# Reading a nanobody interface on a phage connector protein

One tyrosine sets the character of this site: a broad aromatic ring with a polar hydroxyl, near the end of a helix and next to a glycine-containing loop. It belongs to a phage gp6-like head-tail connector protein from Eubacteriales, a family that helps join a phage's head to its tail. The binder is a nanobody. Every structure and outcome here is computed, not measured, so real binding may differ.

Target sequence: MDKESIIENLIIYLGESDKRIISLLVDLACQNVVNRRYPFGYAEEQEQAAIAQYSNVVFRAVVYAYNMQGAEGQSSHSENGVSRSYIEEDKLYTEIVPVCKVL

Starting nanobody: QVQLVESGGGLVQAGGSLRLSCAASGYISSIILMGWYRQAPGKERELVAGIRIDGGRTYYADSVKGRFTISRDNAKNTVYLQMNSLKPEDTAVYYCAAIVDIDQLPQYWGQGTQVTVSS

The predicted pose of the binder on its target:
């Protein structure tokens, strides 16, 4: 599944009329996926392959980020709200198997 | 495992209206999203309107906002596209699609219905 197709499903799912908001969140999630998959660098073909392989992670990461925007003014989770949000977001990417560089 | 049957296409003059229907059958409880896509000759298929089954959230492409309305009849498991103020640019084959895994391409498509808008 490519990035544009992920965006299309997400704009329906979230009901977001501004495609640019979804496109930005998708770009960020894709960067996180690719960097976790290829920590030692990648070519364009590897980037596209990682996004296709982990499109489920991209989708969930965007839904998480979009919903956090909506909750932002409602609850701060006093002391550890920012720290807890970061930890939960990081868990979204744990299923990505890094490609190791054998030396 | 999901079947989609489209109806309601045809020929209409500019400014006219059509209502497309997409009846779903089979394992319909697995459907998360339904959408209308269109493909004009020589162009790529594009998303026109979509609906989230579990809450009625809707999406419209900018080119159809205010003219098209997507709706759902839960009792009939049918999604509708009401197309008003039709323009020649709306001429295309319209496809209904169902999405059961939101991180996958739509796996269930109707056969398509031709909509032709004459000037």
């Amino acid at each position: 599944m490519d990035k544009e197709s992920i965006i299309e499903n997400l704009i329906i799912y979230l009901g977001e009329s501004d495609k640019r908001i979804i496109s930005l969140l998708v770009d960020l999630a894709c960067q996180n996926v690719v960097n976790r998959r290829y920590p030692f660098g990648y070519a364009e073909e590897q980037e596209q392959a990682a996004i296709a392989q982990y499109s489920n992670v991209v989708f969930r990461a965007v839904v998480y980020a979009y919903n956090m925007q909506g909750a932002e003014g409602q609850s701060s989770h006093s002391e550890n709200g920012v720290s807890r949000s970061y930890i939960e977001e990081d868990k979204l990417y744990t299923e990505i198997v890094p490609v190791c560089k054998v030396l | 495992q999901v079947q989609l049957v489209e109806s309601g296409g045809g020929l209409v003059q500019a400014g006219g209206s059509l209502r497309l229907s997409c009846a779903a059958s089979g394992y319909i409880s697995s459907i998360i999203l339904m959408g209308w896509y269109r493909q004009a000759p020589g162009k790529e298929r594009e998303l026109v309107a979509g609906i989230r089954i579990d809450g009625g959230r809707t999406y419209y492409a900018d080119s159809v906002k205010g003219r098209f309305t997507i709706s759902r009849d839960n009792a009939k498991n049918t999604v509708y596209l009401q197309m008003n103020s039709l323009k020649p640019e709306d001429t295309a084959v319209y496809y209904c699609a169902a999405i059961v895994d939101i991180d996958q391409l739509p796996q269930y498509w109707g056969q398509g219905t031709q909509v032709t808008v004459s000037s």

Residues are numbered sequentially along each chain. The tyrosine is the target's Tyr13. Around it lie the target's Asn9, Ile11 and Ile12, with Asn56, Phe59 and Arg60 on another helical stretch. In the starting model, the binder's Ile32 and Leu33, both in CDR1, rest against Tyr13. Each change below is tested on the reference, the best design so far; at first, that is the starting nanobody.

## CDR2 along the first helix

What does Y59F do, when it takes only the hydroxyl from a CDR2 tyrosine of the binder?

Predicted binding is weaker, and the reference stays as it is. Tyr59 lies against the target's Ile11 and Ile12, but the model gives no reliable placement for Phe59. Phenylalanine keeps the ring, and no contact of the lost hydroxyl is listed, so the contacts don't explain the result.

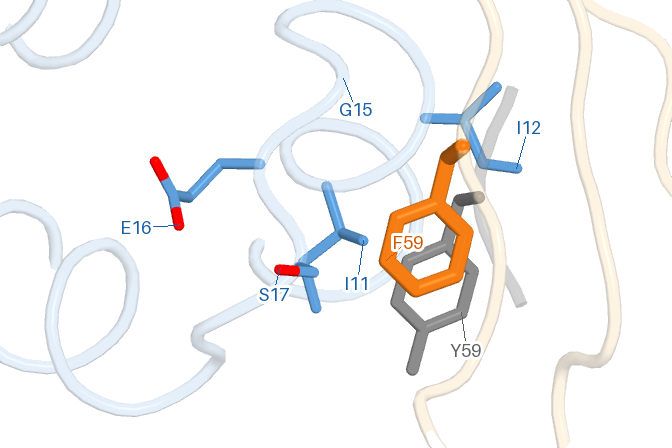
Close-up of Y59F, with the old side chain gray, the new one orange and the target's residues, including Ile11 and Ile12, blue. The close-ups each come from a single predicted structure, whose polar contacts are dashed; the text follows the consensus of the predictions, so the two can differ.

What follows from R52L, which puts a greasy side chain in place of a charged one in CDR2?

The variant ranks worse in the predictions, so Arg52 stays. Its side chain hydrogen-bonds to both the backbone and the side chain of the target's Tyr13, and also lies against that residue. Leu52 has no dependable modelled position. A likely reason is that leucine cannot form side-chain hydrogen bonds.

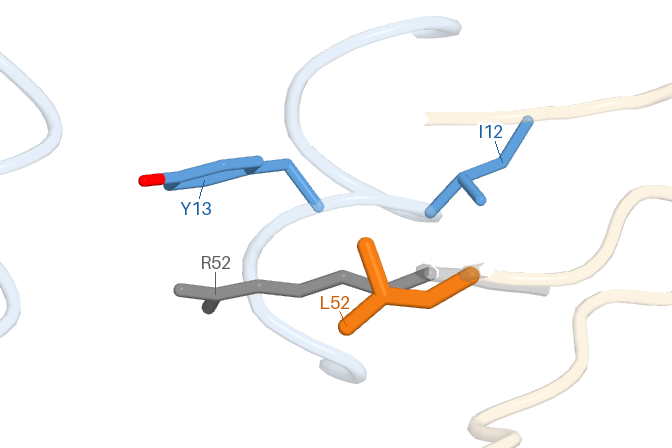
Close-up of R52L, with the target's Ile12 and Tyr13.

Back at position 59, how does Y59L fare, with the aromatic ring gone altogether?

It is predicted to weaken binding, and Tyr59 is kept. The reference tyrosine covers the target's Ile11 and Ile12; the leucine's placement is uncertain. Leucine is greasy enough to suit two isoleucines, so greasiness alone is apparently not sufficient here.

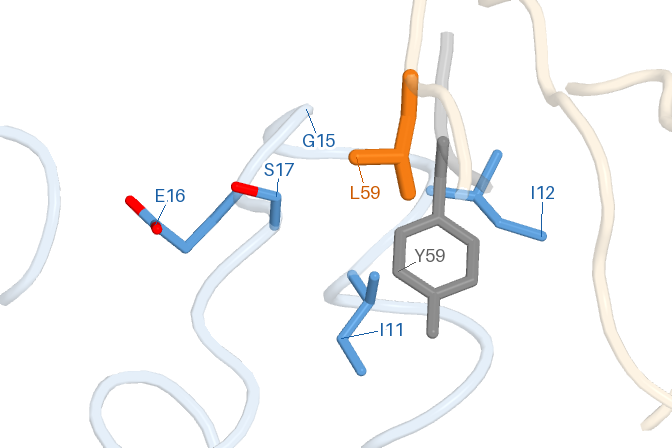
Close-up of Y59L, with target residues including Ile11 and Ile12.

## CDR3, and the arginines of CDR2

Can P106R, a swap of proline for a long charged side chain in CDR3, alter the ranking?

Predicted binding is stronger, and the change is carried forward: the reference now has Arg106. Neither the proline nor the arginine has a steady contact with the target. Elsewhere the picture is mixed. The binder's Arg57 gains contact with Gly15, Ile99 gains contact with Asn9, and the backbone of Asp103 gains a hydrogen bond to Asn56. Meanwhile Ile102 and Gln104 lose their backbone hydrogen bonds to Asn9, and Asp103 no longer lies against Asn56. These contacts don't settle why the design improves.

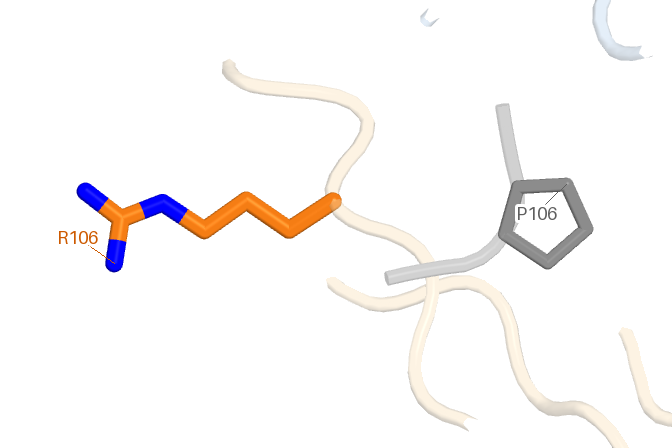
Close-up of P106R, with the old binder laid onto the new pose; no target residue is close enough to be drawn.

Would R52F, an aromatic replacement in CDR2, serve at position 52?

The modelled interface deteriorates, and the reference keeps Arg52. Phe52 still rests against the target's Tyr13, but both of the arginine's hydrogen bonds to that residue are gone. The binder's Arg57 also loses its hydrogen bond to the backbone of Leu14 and its contact with Gly15. As with leucine, the probable cost is the loss of a polar side chain.

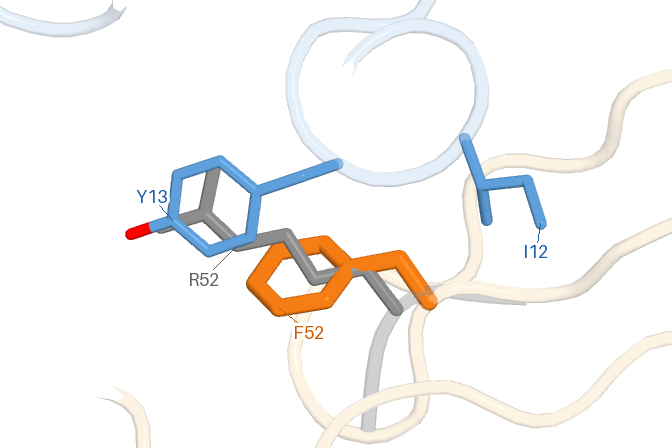
Close-up of R52F, with the target's Ile12 and Tyr13.

What difference does Q104N make, shortening a polar CDR3 side chain?

Predicted affinity is about level with the reference, which does not change. Gln104 has no steady contact with the target in this reference, and Asn104 only grazes Asn56. With so little contact on either side of the change, a small effect is unsurprising.

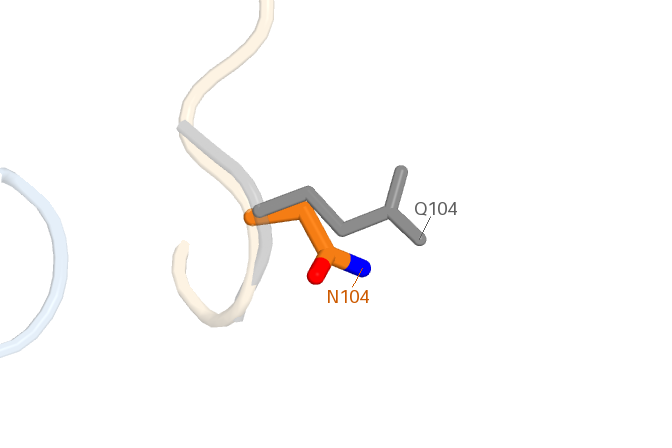
Close-up of Q104N; no target residue is close enough to be drawn.

Is one positive charge as good as another in R57K, in CDR2?

The two rank about the same in the predictions, and Arg57 remains. The arginine hydrogen-bonds to the backbone of the target's Leu14 and lies against Leu14 and Gly15. Lys57 makes only light contact with Tyr13, Leu14 and Gly15. The retained positive charge may help offset the thinner contact.

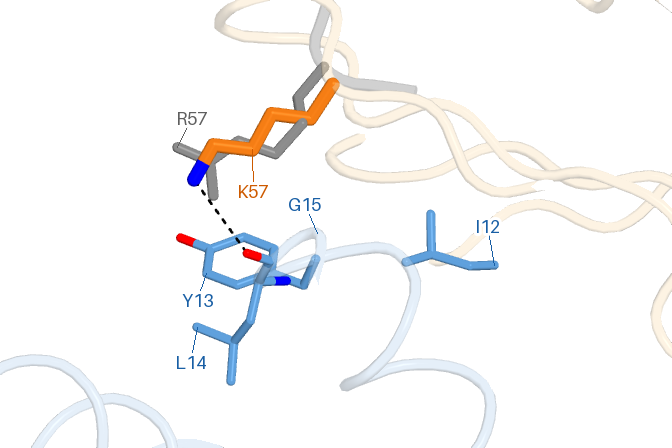
Close-up of R57K, with the target's Ile12, Tyr13, Leu14 and Gly15.

And R52N, a smaller, uncharged but still polar choice in CDR2?

Predicted binding holds roughly steady, so the reference is unchanged. Asn52 keeps the hydrogen bond to the backbone of the target's Tyr13 and still rests against that residue; only the bond to the tyrosine's side chain disappears. Together with the leucine and phenylalanine results, this suggests that polarity matters more here than charge.

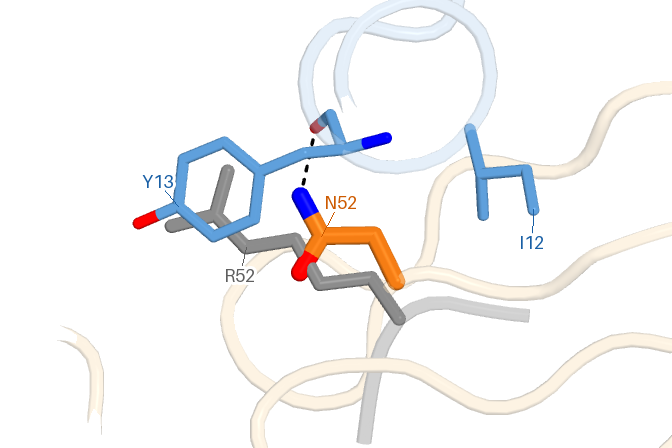
Close-up of R52N, with the target's Ile12 and Tyr13.

## CDR3 over the second helix, and the floor of CDR2

How does the interface respond to L105E, which puts a negative charge in CDR3?

It is predicted to weaken binding greatly, and Leu105 stays. The leucine sits against the target's Met1, Asn56 and Phe59, while Glu105 has no trustworthy placement. A charged side chain is probably a poor match for a spot lined by methionine and phenylalanine.

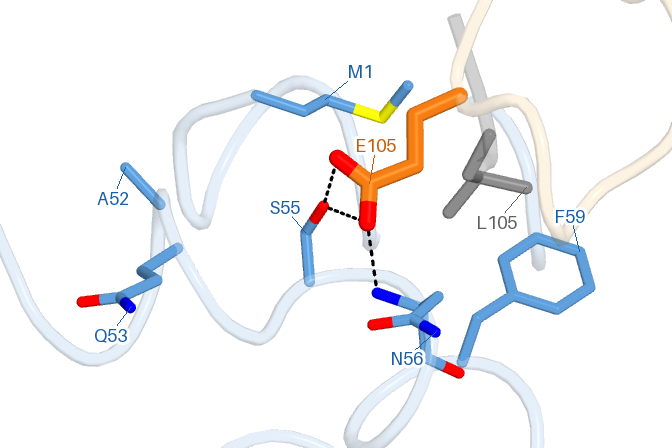
Close-up of L105E, with target residues including Met1, Asn56 and Phe59.

Next door, what does D103F do, exchanging an acid for an aromatic ring?

There is no clear shift in predicted affinity, and the reference keeps Asp103. The backbone hydrogen bond from position 103 to the target's Asn56 survives. Phe103 adds contact with Arg60, as does the neighboring Ile102. The contacts don't show why these additions bring no gain.

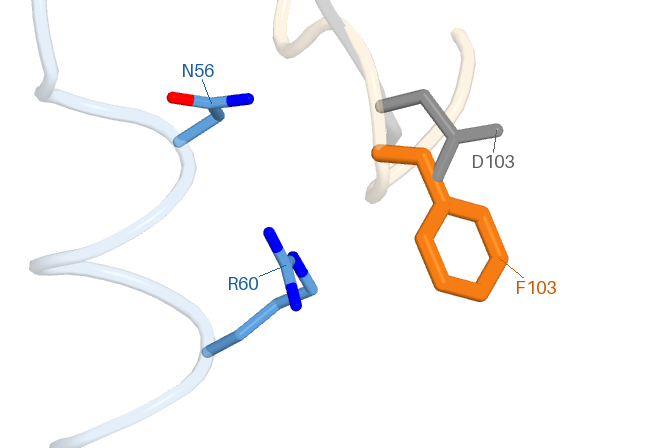
Close-up of D103F, with the target's Asn56 and Arg60.

Does D103Y, which adds a hydroxyl to that ring, turn out differently?

It too ranks about level with the reference, so Asp103 is retained. The modelled contacts match those of the phenylalanine: the backbone bond to Asn56 persists, and both Tyr103 and Ile102 touch the target's Arg60. The hydroxyl has no listed contact of its own.

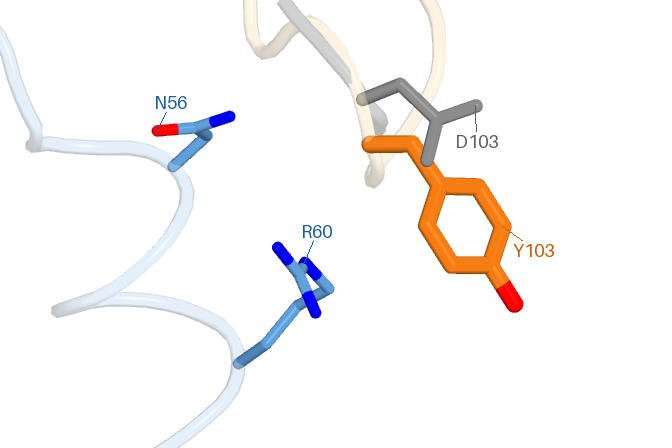
Close-up of D103Y, with the target's Asn56 and Arg60.

What becomes of the design under G50D, where CDR2 has no side chain to begin with?

The variant ranks far worse in the predictions, and Gly50 is kept. The glycine just brushes the target's Ile12, and Asp50 cannot be placed with confidence. Added bulk and charge beside a greasy isoleucine are the likely trouble.

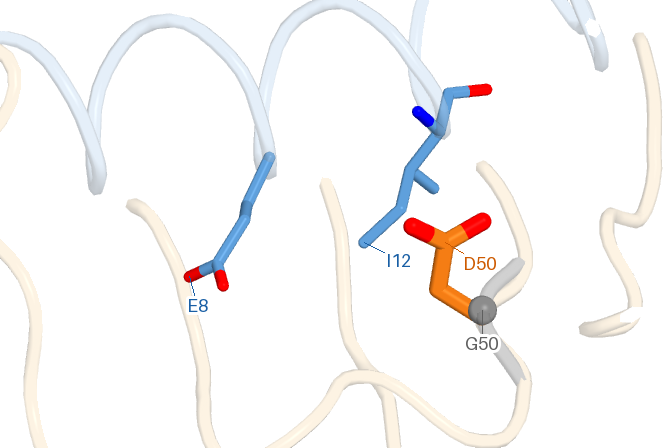
Close-up of G50D, with the variant laid onto the earlier design's pose and the target's Glu8 and Ile12 drawn.

## CDR3 around Tyr13, Asn9 and Met1

What does I102Y bring, with a large aromatic side chain in CDR3?

The modelled interface improves, and Tyr102 joins Arg106 in the reference. Ile102 rests against the target's Tyr13 and Phe59; Tyr102 keeps both contacts and adds Arg60. The binder's Ile99 and Gln107 also gain contact with Met1. The tyrosine's greater size plausibly accounts for its wider reach.

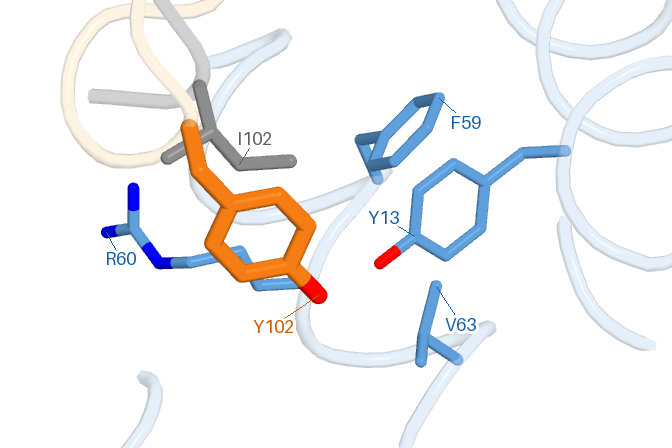
Close-up of I102Y, with the target's Tyr13, Phe59, Arg60 and Val63.

With Tyr102 in place, does R52N behave as it did before?

Yes: predicted binding is again much the same, and Arg52 stays. Asn52 retains its hydrogen bond to the backbone of the target's Tyr13 and its contact with that residue, losing only the bond to the side chain. This time the binder's Tyr59 also loses contact with Ile12, with no clear effect on the ranking.

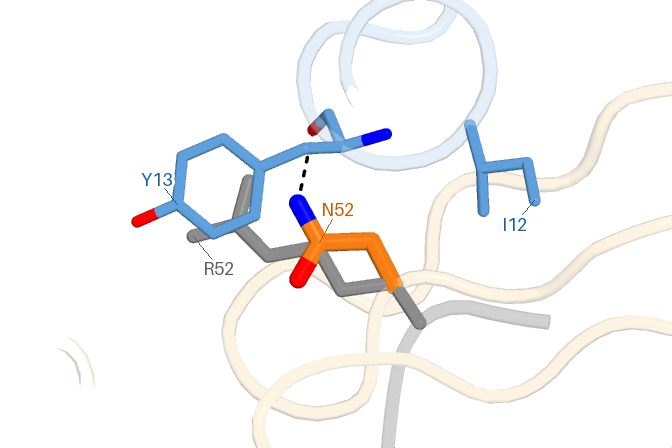
Close-up of R52N, with the target's Ile12 and Tyr13.

Can I99L matter, when it merely rearranges the same atoms in a CDR3 side chain?

Predicted affinity rises, and Leu99 enters the reference. Ile99 lies against the target's Met1 and Asn9; Leu99 keeps both and reaches Phe59. Gln107 gains a hydrogen bond to Asn9, while Arg52 loses its bond to the side chain of Tyr13. Since the two residues are equal in size and similarly greasy, leucine's different shape may be what helps.

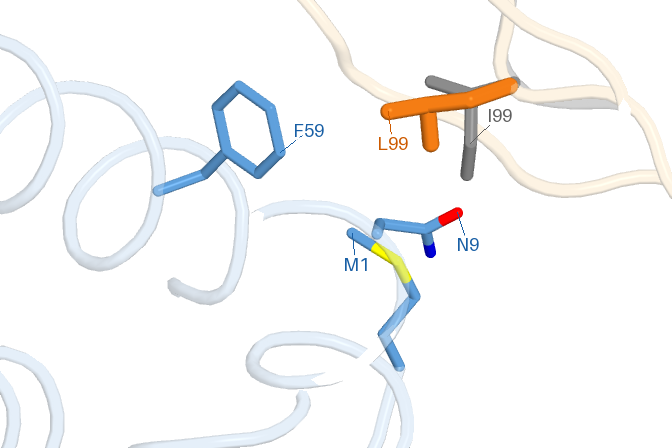
Close-up of I99L, with the target's Met1, Asn9 and Phe59.

If leucine works at that position, how about L99F, larger and aromatic?

Predicted binding is far weaker, and Leu99 remains. Phe99 itself still touches the target's Met1, Asn9 and Phe59, and the binder's Leu105 gains contact with Met1. The losses are at Tyr102, which gives up its contacts with Tyr13 and Phe59 and its backbone hydrogen bond to Arg60. The bulkier ring may be crowding its neighbor.

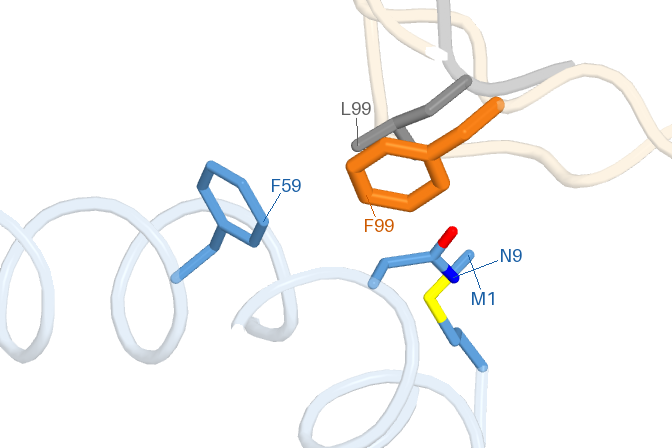
Close-up of L99F, with the target's Met1, Asn9 and Phe59.

Finally, what does L105G reveal, by removing the side chain at 105?

The design is predicted to bind far less well, so Leu105 is retained. In this reference the leucine rests against the target's Asn56 and Phe59; Gly105 makes only slight contact with Met1, Ser55 and Asn56. The backbone hydrogen bonds from Tyr102 and Asp103 to Arg60 vanish as well. The simplest inference is that a greasy side chain is needed to cover Phe59.

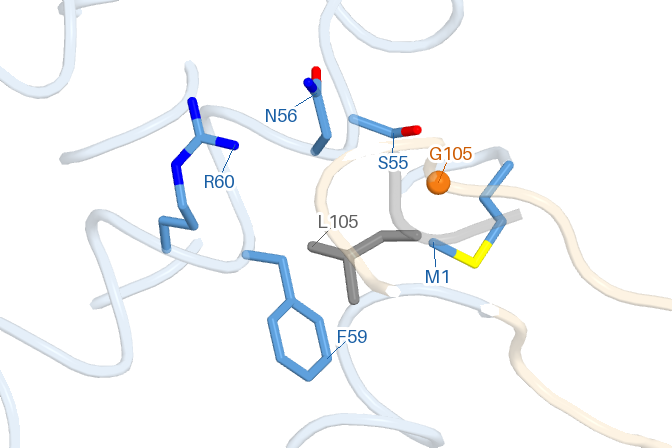
Close-up of L105G, with target residues including Met1, Asn56, Phe59 and Arg60.

The best design is therefore the last reference, which carries P106R, I102Y and I99L. It ranks far better than the starting nanobody in the predictions.

Final nanobody: QVQLVESGGGLVQAGGSLRLSCAASGYISSIILMGWYRQAPGKERELVAGIRIDGGRTYYADSVKGRFTISRDNAKNTVYLQMNSLKPEDTAVYYCAALVDYDQLRQYWGQGTQVTVSS

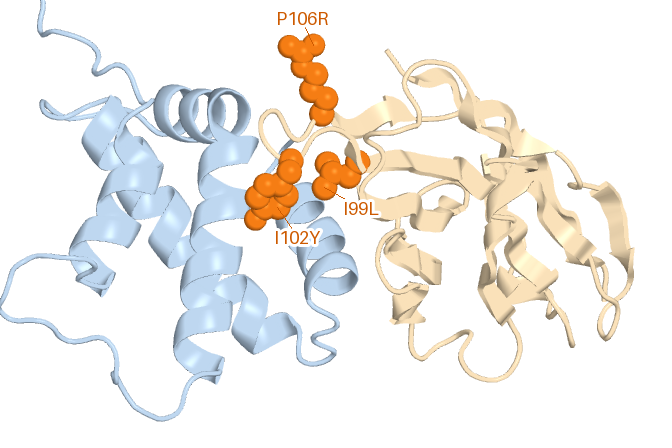
The whole final complex, with the target pale blue, the binder pale orange and the side chains that differ from the start shown as orange spheres.

## What this target wants from a binder

The predictions favor a greasy and aromatic CDR3 surface over the target's Met1, Tyr13 and Phe59. Leucine is the best choice tried at 99, ahead of isoleucine and far ahead of phenylalanine. Tyrosine is preferred to isoleucine at 102. Position 105 calls for leucine: both a charge and an empty space there are predicted to be very costly.

In CDR2, position 52 favors a polar side chain that can hydrogen-bond to the backbone of Tyr13. Arginine and asparagine rank alike, while leucine and phenylalanine do worse. Tyr59 is best left alone, though the contacts don't say why even phenylalanine falls short. Gly50 should not become aspartate. At 57, either arginine or lysine is acceptable.

Some positions are more forgiving: 103 accepts aspartate, phenylalanine or tyrosine, and 104 accepts glutamine or asparagine. Arg106 is favored over proline for reasons the contacts leave open. The CDR1 pair, Ile32 and Leu33, touches Tyr13 throughout but is never varied, so its importance remains untested.